Researcher: The binder covers a helix near the C-terminus of a bacterial saccharopine dehydrogenase, along with the loop and strand that follow.

The target: MKKVVVLGSGLVGSLIARDLAADGSLSVLAVDRSAQALAPLSGVANLATRVADLSSAAEVAAAVEGADVAVGAVPGFLGTATLRVLIEKRVPVADISFSPEDPFDLDAPAKAAGIPVVVDCGVSPGLSNLAAGRAAAELDPIESLRIFVGGLPVPRFWPYEYRSVFSPTDVVEEYTRPARVVENGRVVTHPALSEVEKIDFPGVGTLEAFLTDGLRTVIRTIPAPTMREKTLRYPGHAVLMRALRETGFFGGEPVEAGGVKVVPRALTEKLLFEKWRRPEDEEEFTLLVVVCEGIHAGKRTRITTRLLDRTDASTGATSMARTTGFPCAIAVRMILDGTIATPGVLPLELLGRDHAVYDRFRMELALRGVQMSEAHREVFPG

The starting design, a 66-residue minibinder: GSVMLKAKPRDEEDREDQHRLARRGIRYVAARGGNREALIEAARKVLIPGEDEVDVDELIRQAAAE

A model of the two together, with the target as the first chain:
Amino acid sequence: MKKVVVLGSGLVGSLIARDLAADGSLSVLAVDRSAQALAPLSGVANLATRVADLSSAAEVAAAVEGADVAVGAVPGFLGTATLRVLIEKRVPVADISFSPEDPFDLDAPAKAAGIPVVVDCGVSPGLSNLAAGRAAAELDPIESLRIFVGGLPVPRFWPYEYRSVFSPTDVVEEYTRPARVVENGRVVTHPALSEVEKIDFPGVGTLEAFLTDGLRTVIRTIPAPTMREKTLRYPGHAVLMRALRETGFFGGEPVEAGGVKVVPRALTEKLLFEKWRRPEDEEEFTLLVVVCEGIHAGKRTRITTRLLDRTDASTGATSMARTTGFPCAIAVRMILDGTIATPGVLPLELLGRDHAVYDRFRMELALRGVQMSEAHREVFPG
Amino acid sequence: GSVMLKAKPRDEEDREDQHRLARRGIRYVAARGGNREALIEAARKVLIPGEDEVDVDELIRQAAAE
Repeated sequence: MKKVVVLGSGLVGSLIARDLAADGSLSVLAVDRSAQALAPLSGVANLATRVADLSSAAEVAAAVEGADVAVGAVPGFLGTATLRVLIEKRVPVADISFSPEDPFDLDAPAKAAGIPVVVDCGVSPGLSNLAAGRAAAELDPIESLRIFVGGLPVPRFWPYEYRSVFSPTDVVEEYTRPARVVENGRVVTHPALSEVEKIDFPGVGTLEAFLTDGLRTVIRTIPAPTMREKTLRYPGHAVLMRALRETGFFGGEPVEAGGVKVVPRALTEKLLFEKWRRPEDEEEFTLLVVVCEGIHAGKRTRITTRLLDRTDASTGATSMARTTGFPCAIAVRMILDGTIATPGVLPLELLGRDHAVYDRFRMELALRGVQMSEAHREVFPG
Repeated sequence: GSVMLKAKPRDEEDREDQHRLARRGIRYVAARGGNREALIEAARKVLIPGEDEVDVDELIRQAAAE
């Protein structure tokens, strides 16, 4: 029986552990520093738990003893160090830590160790990269890549029509951090909340899209001279966020009010979190649309890939956890059966070049209730 | 209007792709020891419900022939 070790047991890590344990073909060990985070996994068949400090290289090494594959699901600031231990121990890995460091810094050591290191294997980055890689393999040349992604509550409540399972600090970064894009083959930075547009999405309605800094590895791996990644919200959200930013509510410097010094961003995040906290049973959905344009068989062609997923009513699993966790769990199974075997760092756009691998992800997602459309191709006047 | 959980097939190429993916799902579950009920369930999870008339028994036969 093959052994898988899941490093980190937060919302996404625990979903991955449950998924891998479910069919009884694998022995799964879930590891976290918090006994409380592990407690819900107690009594799950084929799944054991262990408390360990994953900031310790020695404890990571001990935890993965005898593992055939590992999952990296630690906080981003621990992700690169965790992967270095796994490479040193020659343990293949699928990772969703989304570390701020360049994942290709690990490519040479991963190749030397002879193991695949699948990185950023969530929804976006992740399935967005997979779709872009598939489309890029069919277009010669590829001329543009546009990624649209959002996780939104199904019910809409004034004023923000938004809920988040992430910290408000992480969400506020989307409204403040400049976005890298590719224009005329060059990386260019634009202010947050730029290029706002309204888009009709069949079966969903009209959403609002704005630039965010989510391209990551595709900037280096896909030769499109035009690239954008945009976050989706309900219409009207971006102007409210811009009004808060321009007023100074995201400012990091203390301001005196009523004899008290207050950091605006800290107060704003606390107030927004009260509005954005998802109630346990509130339905949410994930929409991903990847649009690639270029030349196919001598004709200007647009390839569109779409994923729409909702909260799993039967288990209560959020769509965010499903669409971030299931791609990683599927990558683990593909490593175990030898389908993913190439040594080195493997973001999903490199894997998506292989149509059989792309279809394997689609098939296994569908078996879990997550539909990612076959790429729809249309010839368009250029 | 409810939020859609699955994309709706648009033309014959889309339908053939859905059938091809369903046959792959059937083979995957069969290789893992799934009984006939599990094969039917796999096909139904991959197919878009209610849009096209699909003979699931024929898909299972086609998957077995591959």

What lies on that surface?

Modeller: The target helix offers nonpolar Met363, Ala366 and Leu367 beside charged Asp359, Arg360, Arg362 and Glu364. The binder's first helix lies across it, and its second reaches the target's Gln371. All structures and binding changes here are computed, not measured.

Researcher: Characterise the effect of the binder substitution D17H on binding.

Modeller: Predicted binding suffers. Asp17 forms a salt bridge with the target's Arg362, whereas histidine hydrogen-bonds to its Asp359. The pose shifts, and the binder's Arg20 loses its own bridge to Asp359. Losing these charge pairs probably explains the decline.

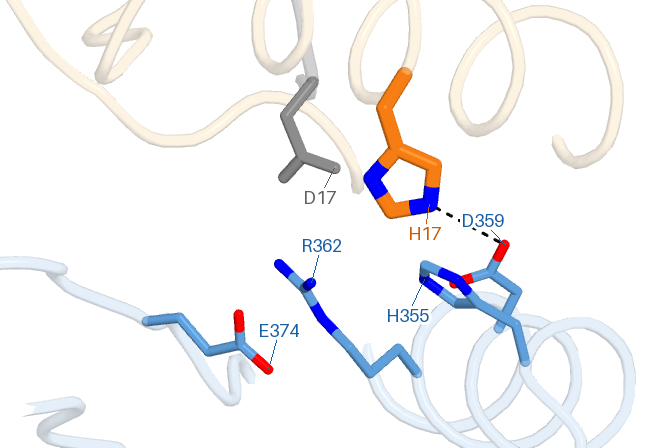
D17H near the target's Asp359, Arg362 and Glu374, with the old side chain gray, the new one orange and target residues blue. In every panel, a dashed line is a polar contact in that particular model; the text follows the consensus of the predictions, so the two can differ.

Researcher: Will E13I let the binder engage the target more strongly?

Modeller: No, far less strongly, by prediction. Glu13 only grazes the target's Arg377, and the variant has no reliable placement. Removing an acid near that arginine may matter, but so faint a contact hardly explains the size of the loss.

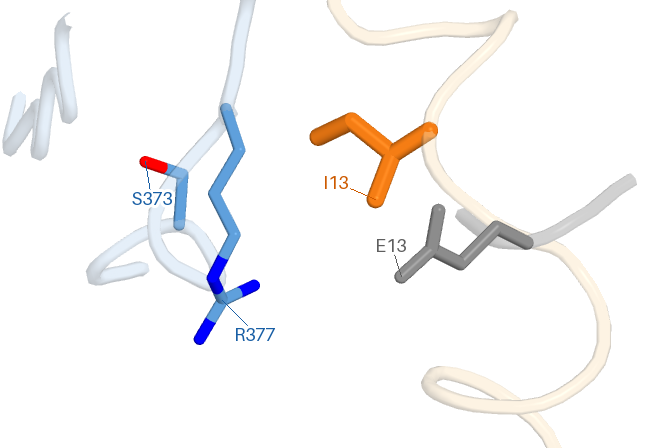
E13I overlaid on the earlier pose, near the target's Ser373 and Arg377.

Researcher: Characterise the binding outcome of R24L.

Modeller: Greatly improved predicted binding, so this becomes the working design. Arg24, in the first helix, hydrogen-bonds to the backbone of the target's Ala356 and lies against Asp359, Arg360 and Met363. Leucine keeps the Asp359 and Met363 contacts, while the binder's Tyr28 now also meets Arg360. Leucine plausibly suits the methionine better and removes a positive charge beside Arg360.

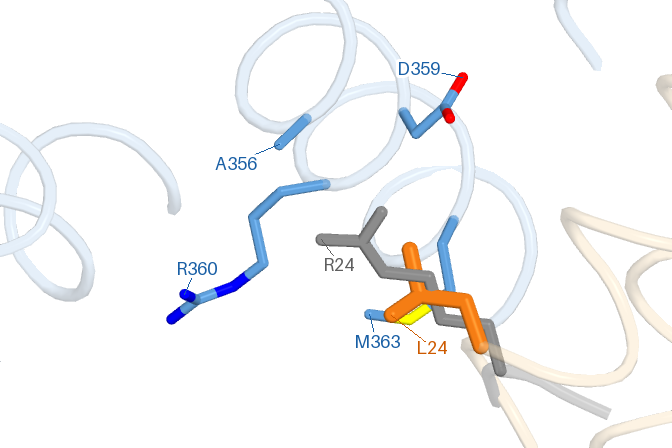
R24L with the target's Ala356, Asp359, Arg360 and Met363.

Researcher: What effect does V3L have on binding?

Modeller: Predicted binding is essentially unaltered. Val3, in a loop, has no lasting target contact, and leucine just brushes the target's Arg302. The binder's Lys8 settles against the target's His376 and Glu378 without evident benefit. Val3 stays.

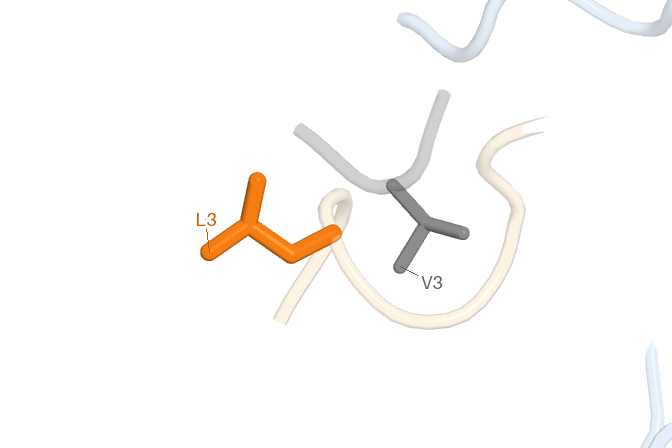
V3L, with the old binder overlaid on the new pose and no target residue close enough to draw.

Researcher: Will D11Q, Y28F and V29A together strengthen engagement?

Modeller: No, the binder is expected to engage about as strongly, and none is kept. Loop position 11 makes no steady contact either way, and Ala29 loses valine's faint touch on the target's Leu367. Phe28 gives up tyrosine's hydrogen bond to the target's Glu364 and its Arg360 contact, but still rests on Met363, Glu364 and Leu367. The hydroxyl may be dispensable, although the pose shifts and the binder's Ile48 gains contact with the target's Ser373, which could compensate.

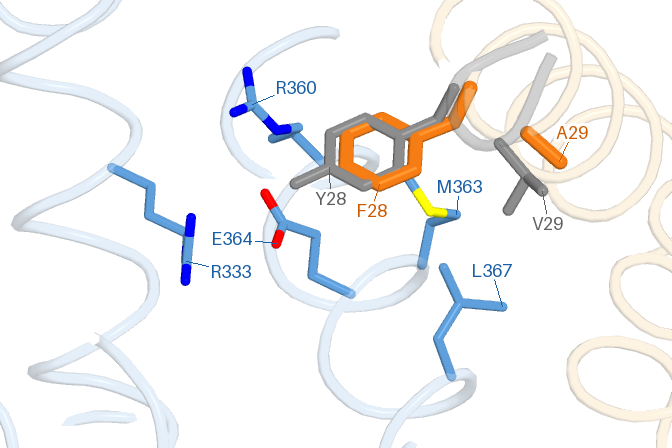
Y28F and V29A near the target's Arg360, Met363, Glu364 and Leu367.

Researcher: What is the binding outcome of K6L, K8E and Y28F?

Modeller: Severely impaired binding is predicted, with no dependable pose. Neither Lys6, in a strand, nor Lys8, in a loop, steadily touches the target beforehand, so their contacts offer no explanation. Y28F is tolerated in the previous trial, which casts suspicion on the lysine substitutions or the combination.

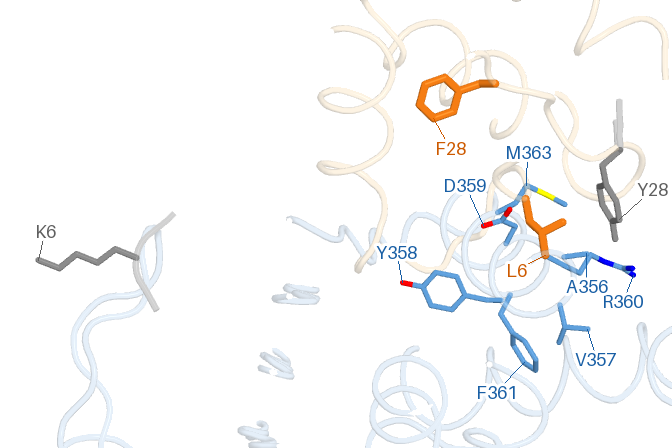
Y28F and K6L overlaid on the earlier pose, with target residues including Asp359, Arg360 and Met363.

Researcher: Characterise the effect of S2A.

Modeller: Computed binding is about the same. Neither residue at this loop position holds a target contact. The pose moves and the binder's Asp14 pairs with the target's Arg377, but the working design stands.

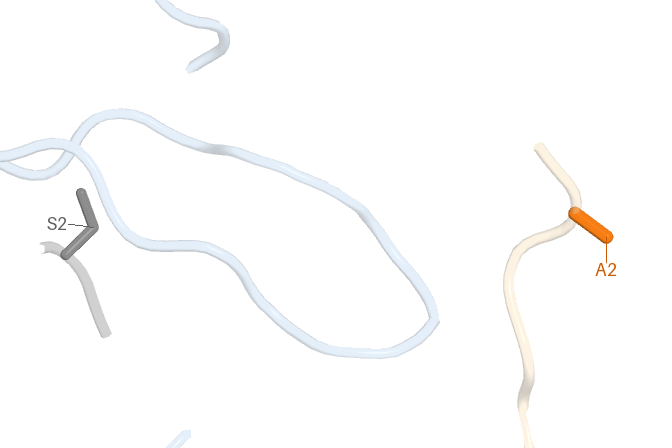
S2A, with the old binder overlaid on the new pose and no target residue within drawing range.

Researcher: Will L24F make the binder engage more strongly?

Modeller: No, about as strongly in the prediction. Phenylalanine keeps leucine's contacts with the target's Asp359 and Met363 and adds Arg360 as the pose shifts. The site seems to accept a larger nonpolar group without rewarding it, and Leu24 remains.

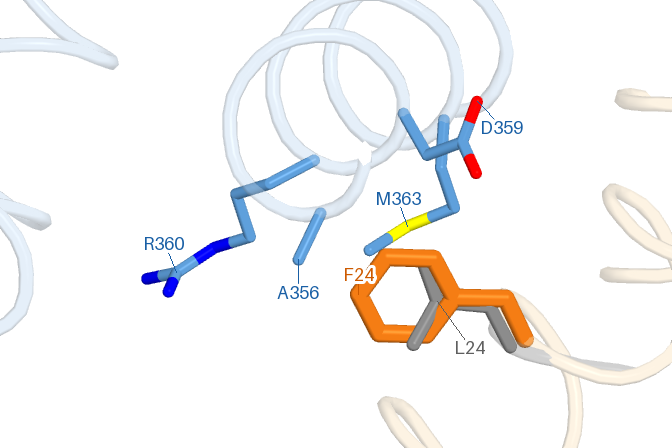
L24F with the target's Ala356, Asp359, Arg360 and Met363.

Researcher: Characterise the binding outcome of S2K, A31K and E53L.

Modeller: Improved predicted binding, and all three enter the working design. These positions, in a loop, the first helix and the second strand, make no steady target contact before or after. In the shifted pose, the binder's Arg10 hydrogen-bonds to the backbone of the target's Glu374, and its Asp17 moves clear of that like charge, though its Leu21 leaves the target's Met363. The benefit looks indirect and cannot be assigned to one substitution.

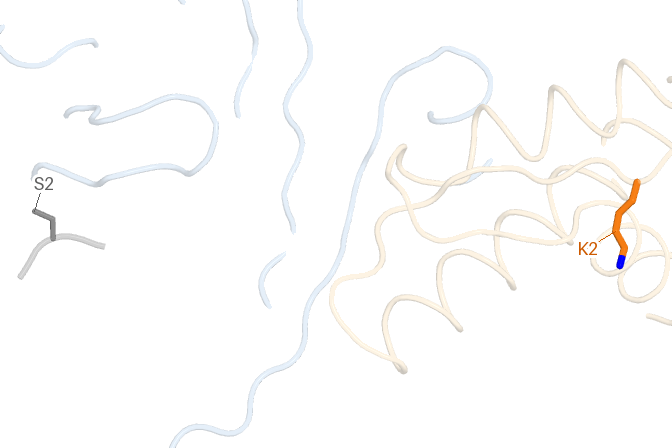
S2K, with the old binder overlaid on the new pose and no target residue near enough to show.

Researcher: How does R44K affect binding?

Modeller: Predicted binding is unaltered. This second-helix position keeps its positive charge and has no persistent target contact either way. Arg44 is retained.

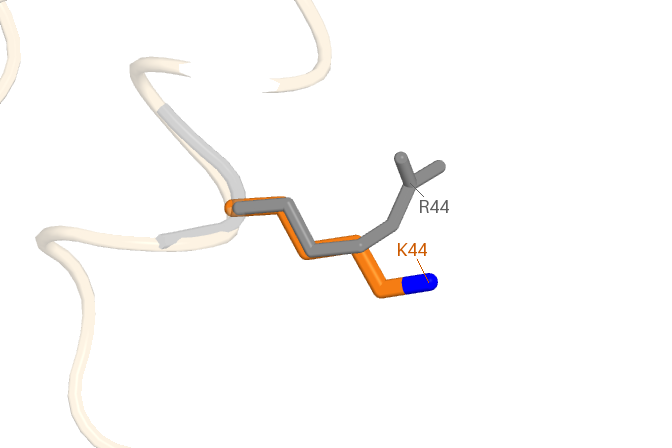
R44K, with no target residue close enough to draw.

Researcher: Will L24S give stronger engagement?

Modeller: No, weaker engagement is predicted, so leucine stays. Leucine rests on the target's Asp359 and Met363, whereas small, polar serine scarcely reaches Met363. The binder's Val46 gains a backbone hydrogen bond to the target's Gln371, apparently too little to compensate. Together with the other variants, this suggests position 24 needs nonpolar bulk.

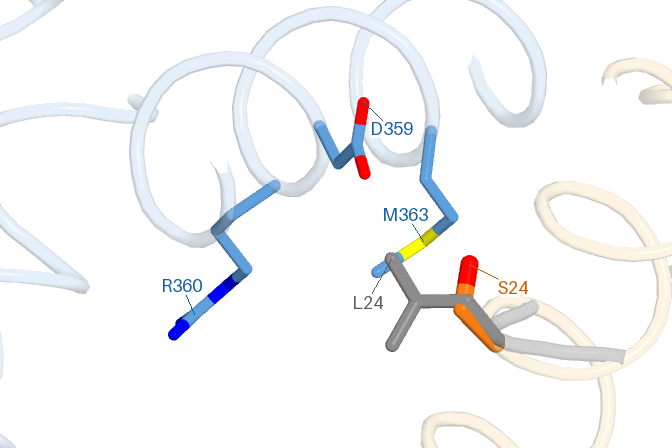
L24S with the target's Asp359, Arg360 and Met363.

Researcher: And the binding outcome of R10E, E13T and A42G?

Modeller: Greatly impaired predicted binding, and the set is dropped. Glu10 loses arginine's hold on the target's Glu374 backbone and Ala375. Thr13 and Gly42 lose light contacts with the target's His376 and Leu367, respectively. The pose shifts, and despite new polar contacts elsewhere, the binder's Lys45 loses hydrogen bonds to the target's Leu367 and Gln371. Charge reversal near Glu374 or a helix loosened by glycine could contribute, but neither is isolated.

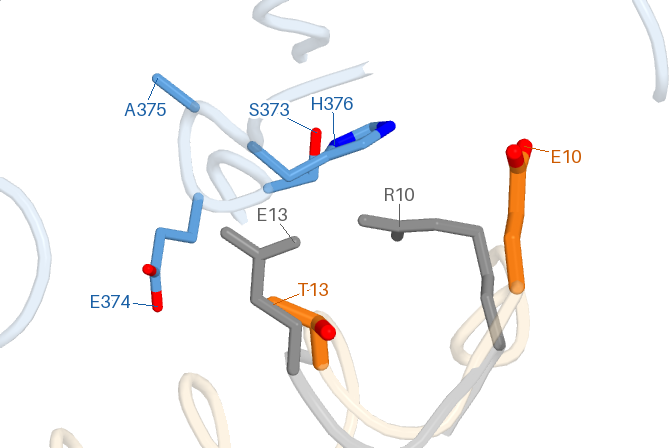
R10E and E13T near the target's Ser373, Glu374, Ala375 and His376.

Researcher: Characterise the effect of P9F on binding.

Modeller: Predicted binding improves, and Phe9 joins the working design. Neither residue steadily contacts the target. However, the binder's Arg10 trades its Glu374 backbone bond for hydrogen bonding and packing with the target's His376, and its Glu13 forms a salt bridge with the target's Arg377. Replacing rigid proline may let the loop present these neighbours better.

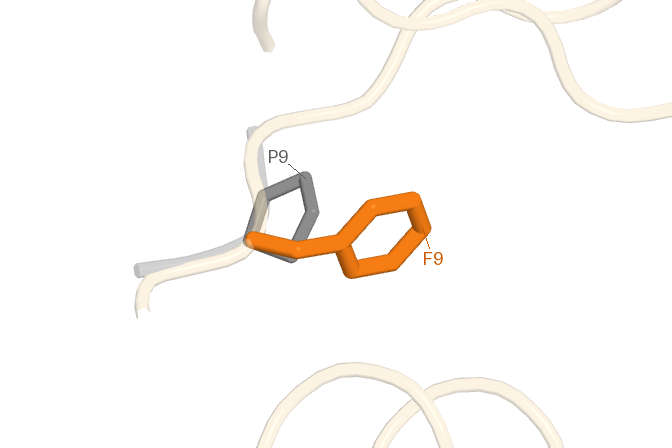
P9F, with no target residue within drawing range.

Researcher: Will D11A let the binder engage more strongly?

Modeller: No, less strongly, as modelled, so Asp11 stays. Aspartate only skims the target's His376, and alanine makes no lasting contact. Yet the binder's Arg10 releases His376 and its Glu13 loses the target's Arg377. Asp11 may support this loop arrangement, which arises after the trial containing D11Q.

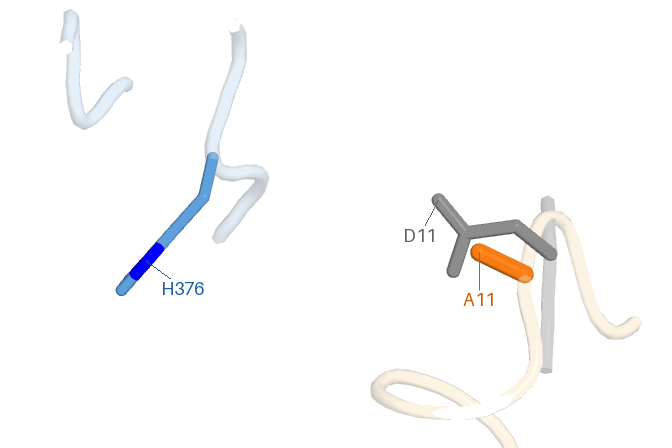
D11A beside the target's His376.

Researcher: Characterise the binding outcome of R10K, L21Y and I48K.

Modeller: Strongly impaired binding is predicted, and none is carried forward. Lys10 barely reaches the target's His376, losing arginine's hydrogen bond. Tyr21 keeps leucine's packing on the target's Asp359, Arg362 and Met363 and adds hydrogen bonds to Asp359 and Arg362. Lys48 swaps a faint Gln371 contact for a salt bridge with the target's Glu374. Meanwhile, the binder's Glu13 loses the target's Arg377, and its Lys45 loses a bond to the target's Leu367 backbone. The losses seem to outweigh the gains, though no single substitution can be blamed.

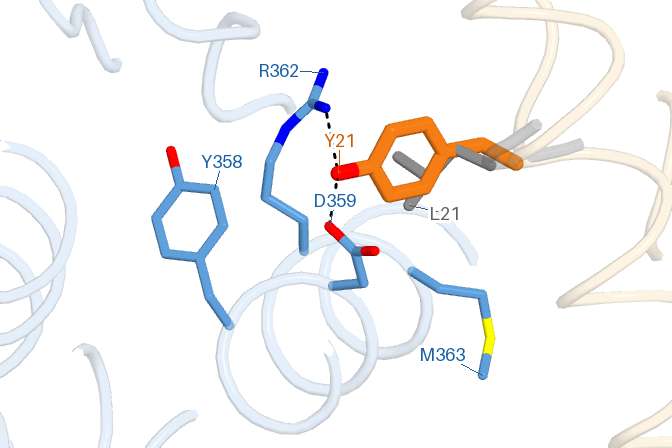
L21Y with the target's Tyr358, Asp359, Arg362 and Met363.

Researcher: Which design is best overall?

Modeller: The one carrying S2K, P9F, R24L, A31K and E53L. It is predicted to bind far better than the start, with a confidently modelled interface.

Its sequence: GKVMLKAKFRDEEDREDQHRLARLGIRYVAKRGGNREALIEAARKVLIPGEDLVDVDELIRQAAAE

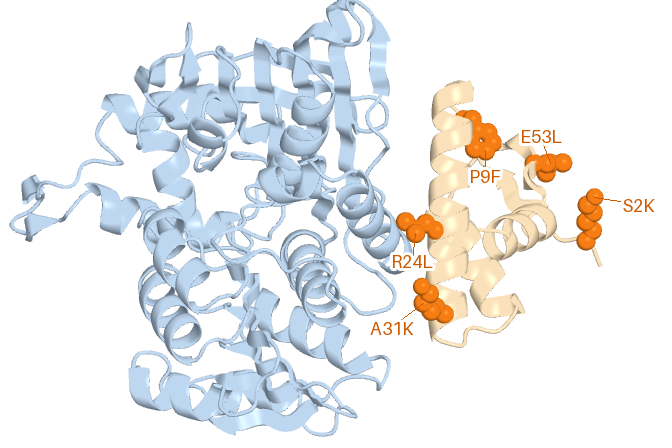
The final complex, with the target pale blue, the binder pale orange and side chains that differ from the start as orange spheres.

Researcher: What does this target want from a binder?

Modeller: The predictions favour nonpolar cover over the target's Met363, from leucine or phenylalanine at binder position 24, flanked by Leu21 and an aromatic ring at 28. Around this they favour matched charges, with the binder's Asp17, Arg20 and Glu13 facing the target's Arg362, Asp359 and Arg377, respectively. The binder's Arg10 holds the target's His376, apparently helped by Phe9 and Asp11. At the other edge, the binder's Lys45 and Val46 cover the target's Leu367 and Ala366 and make backbone hydrogen bonds with Gln371, though neither position is varied.

The predictions argue against arginine or serine at 24, against removing the acids at 13 and 17, and against alanine at 11. Arg10 looks worth keeping too, although it changes only alongside other substitutions.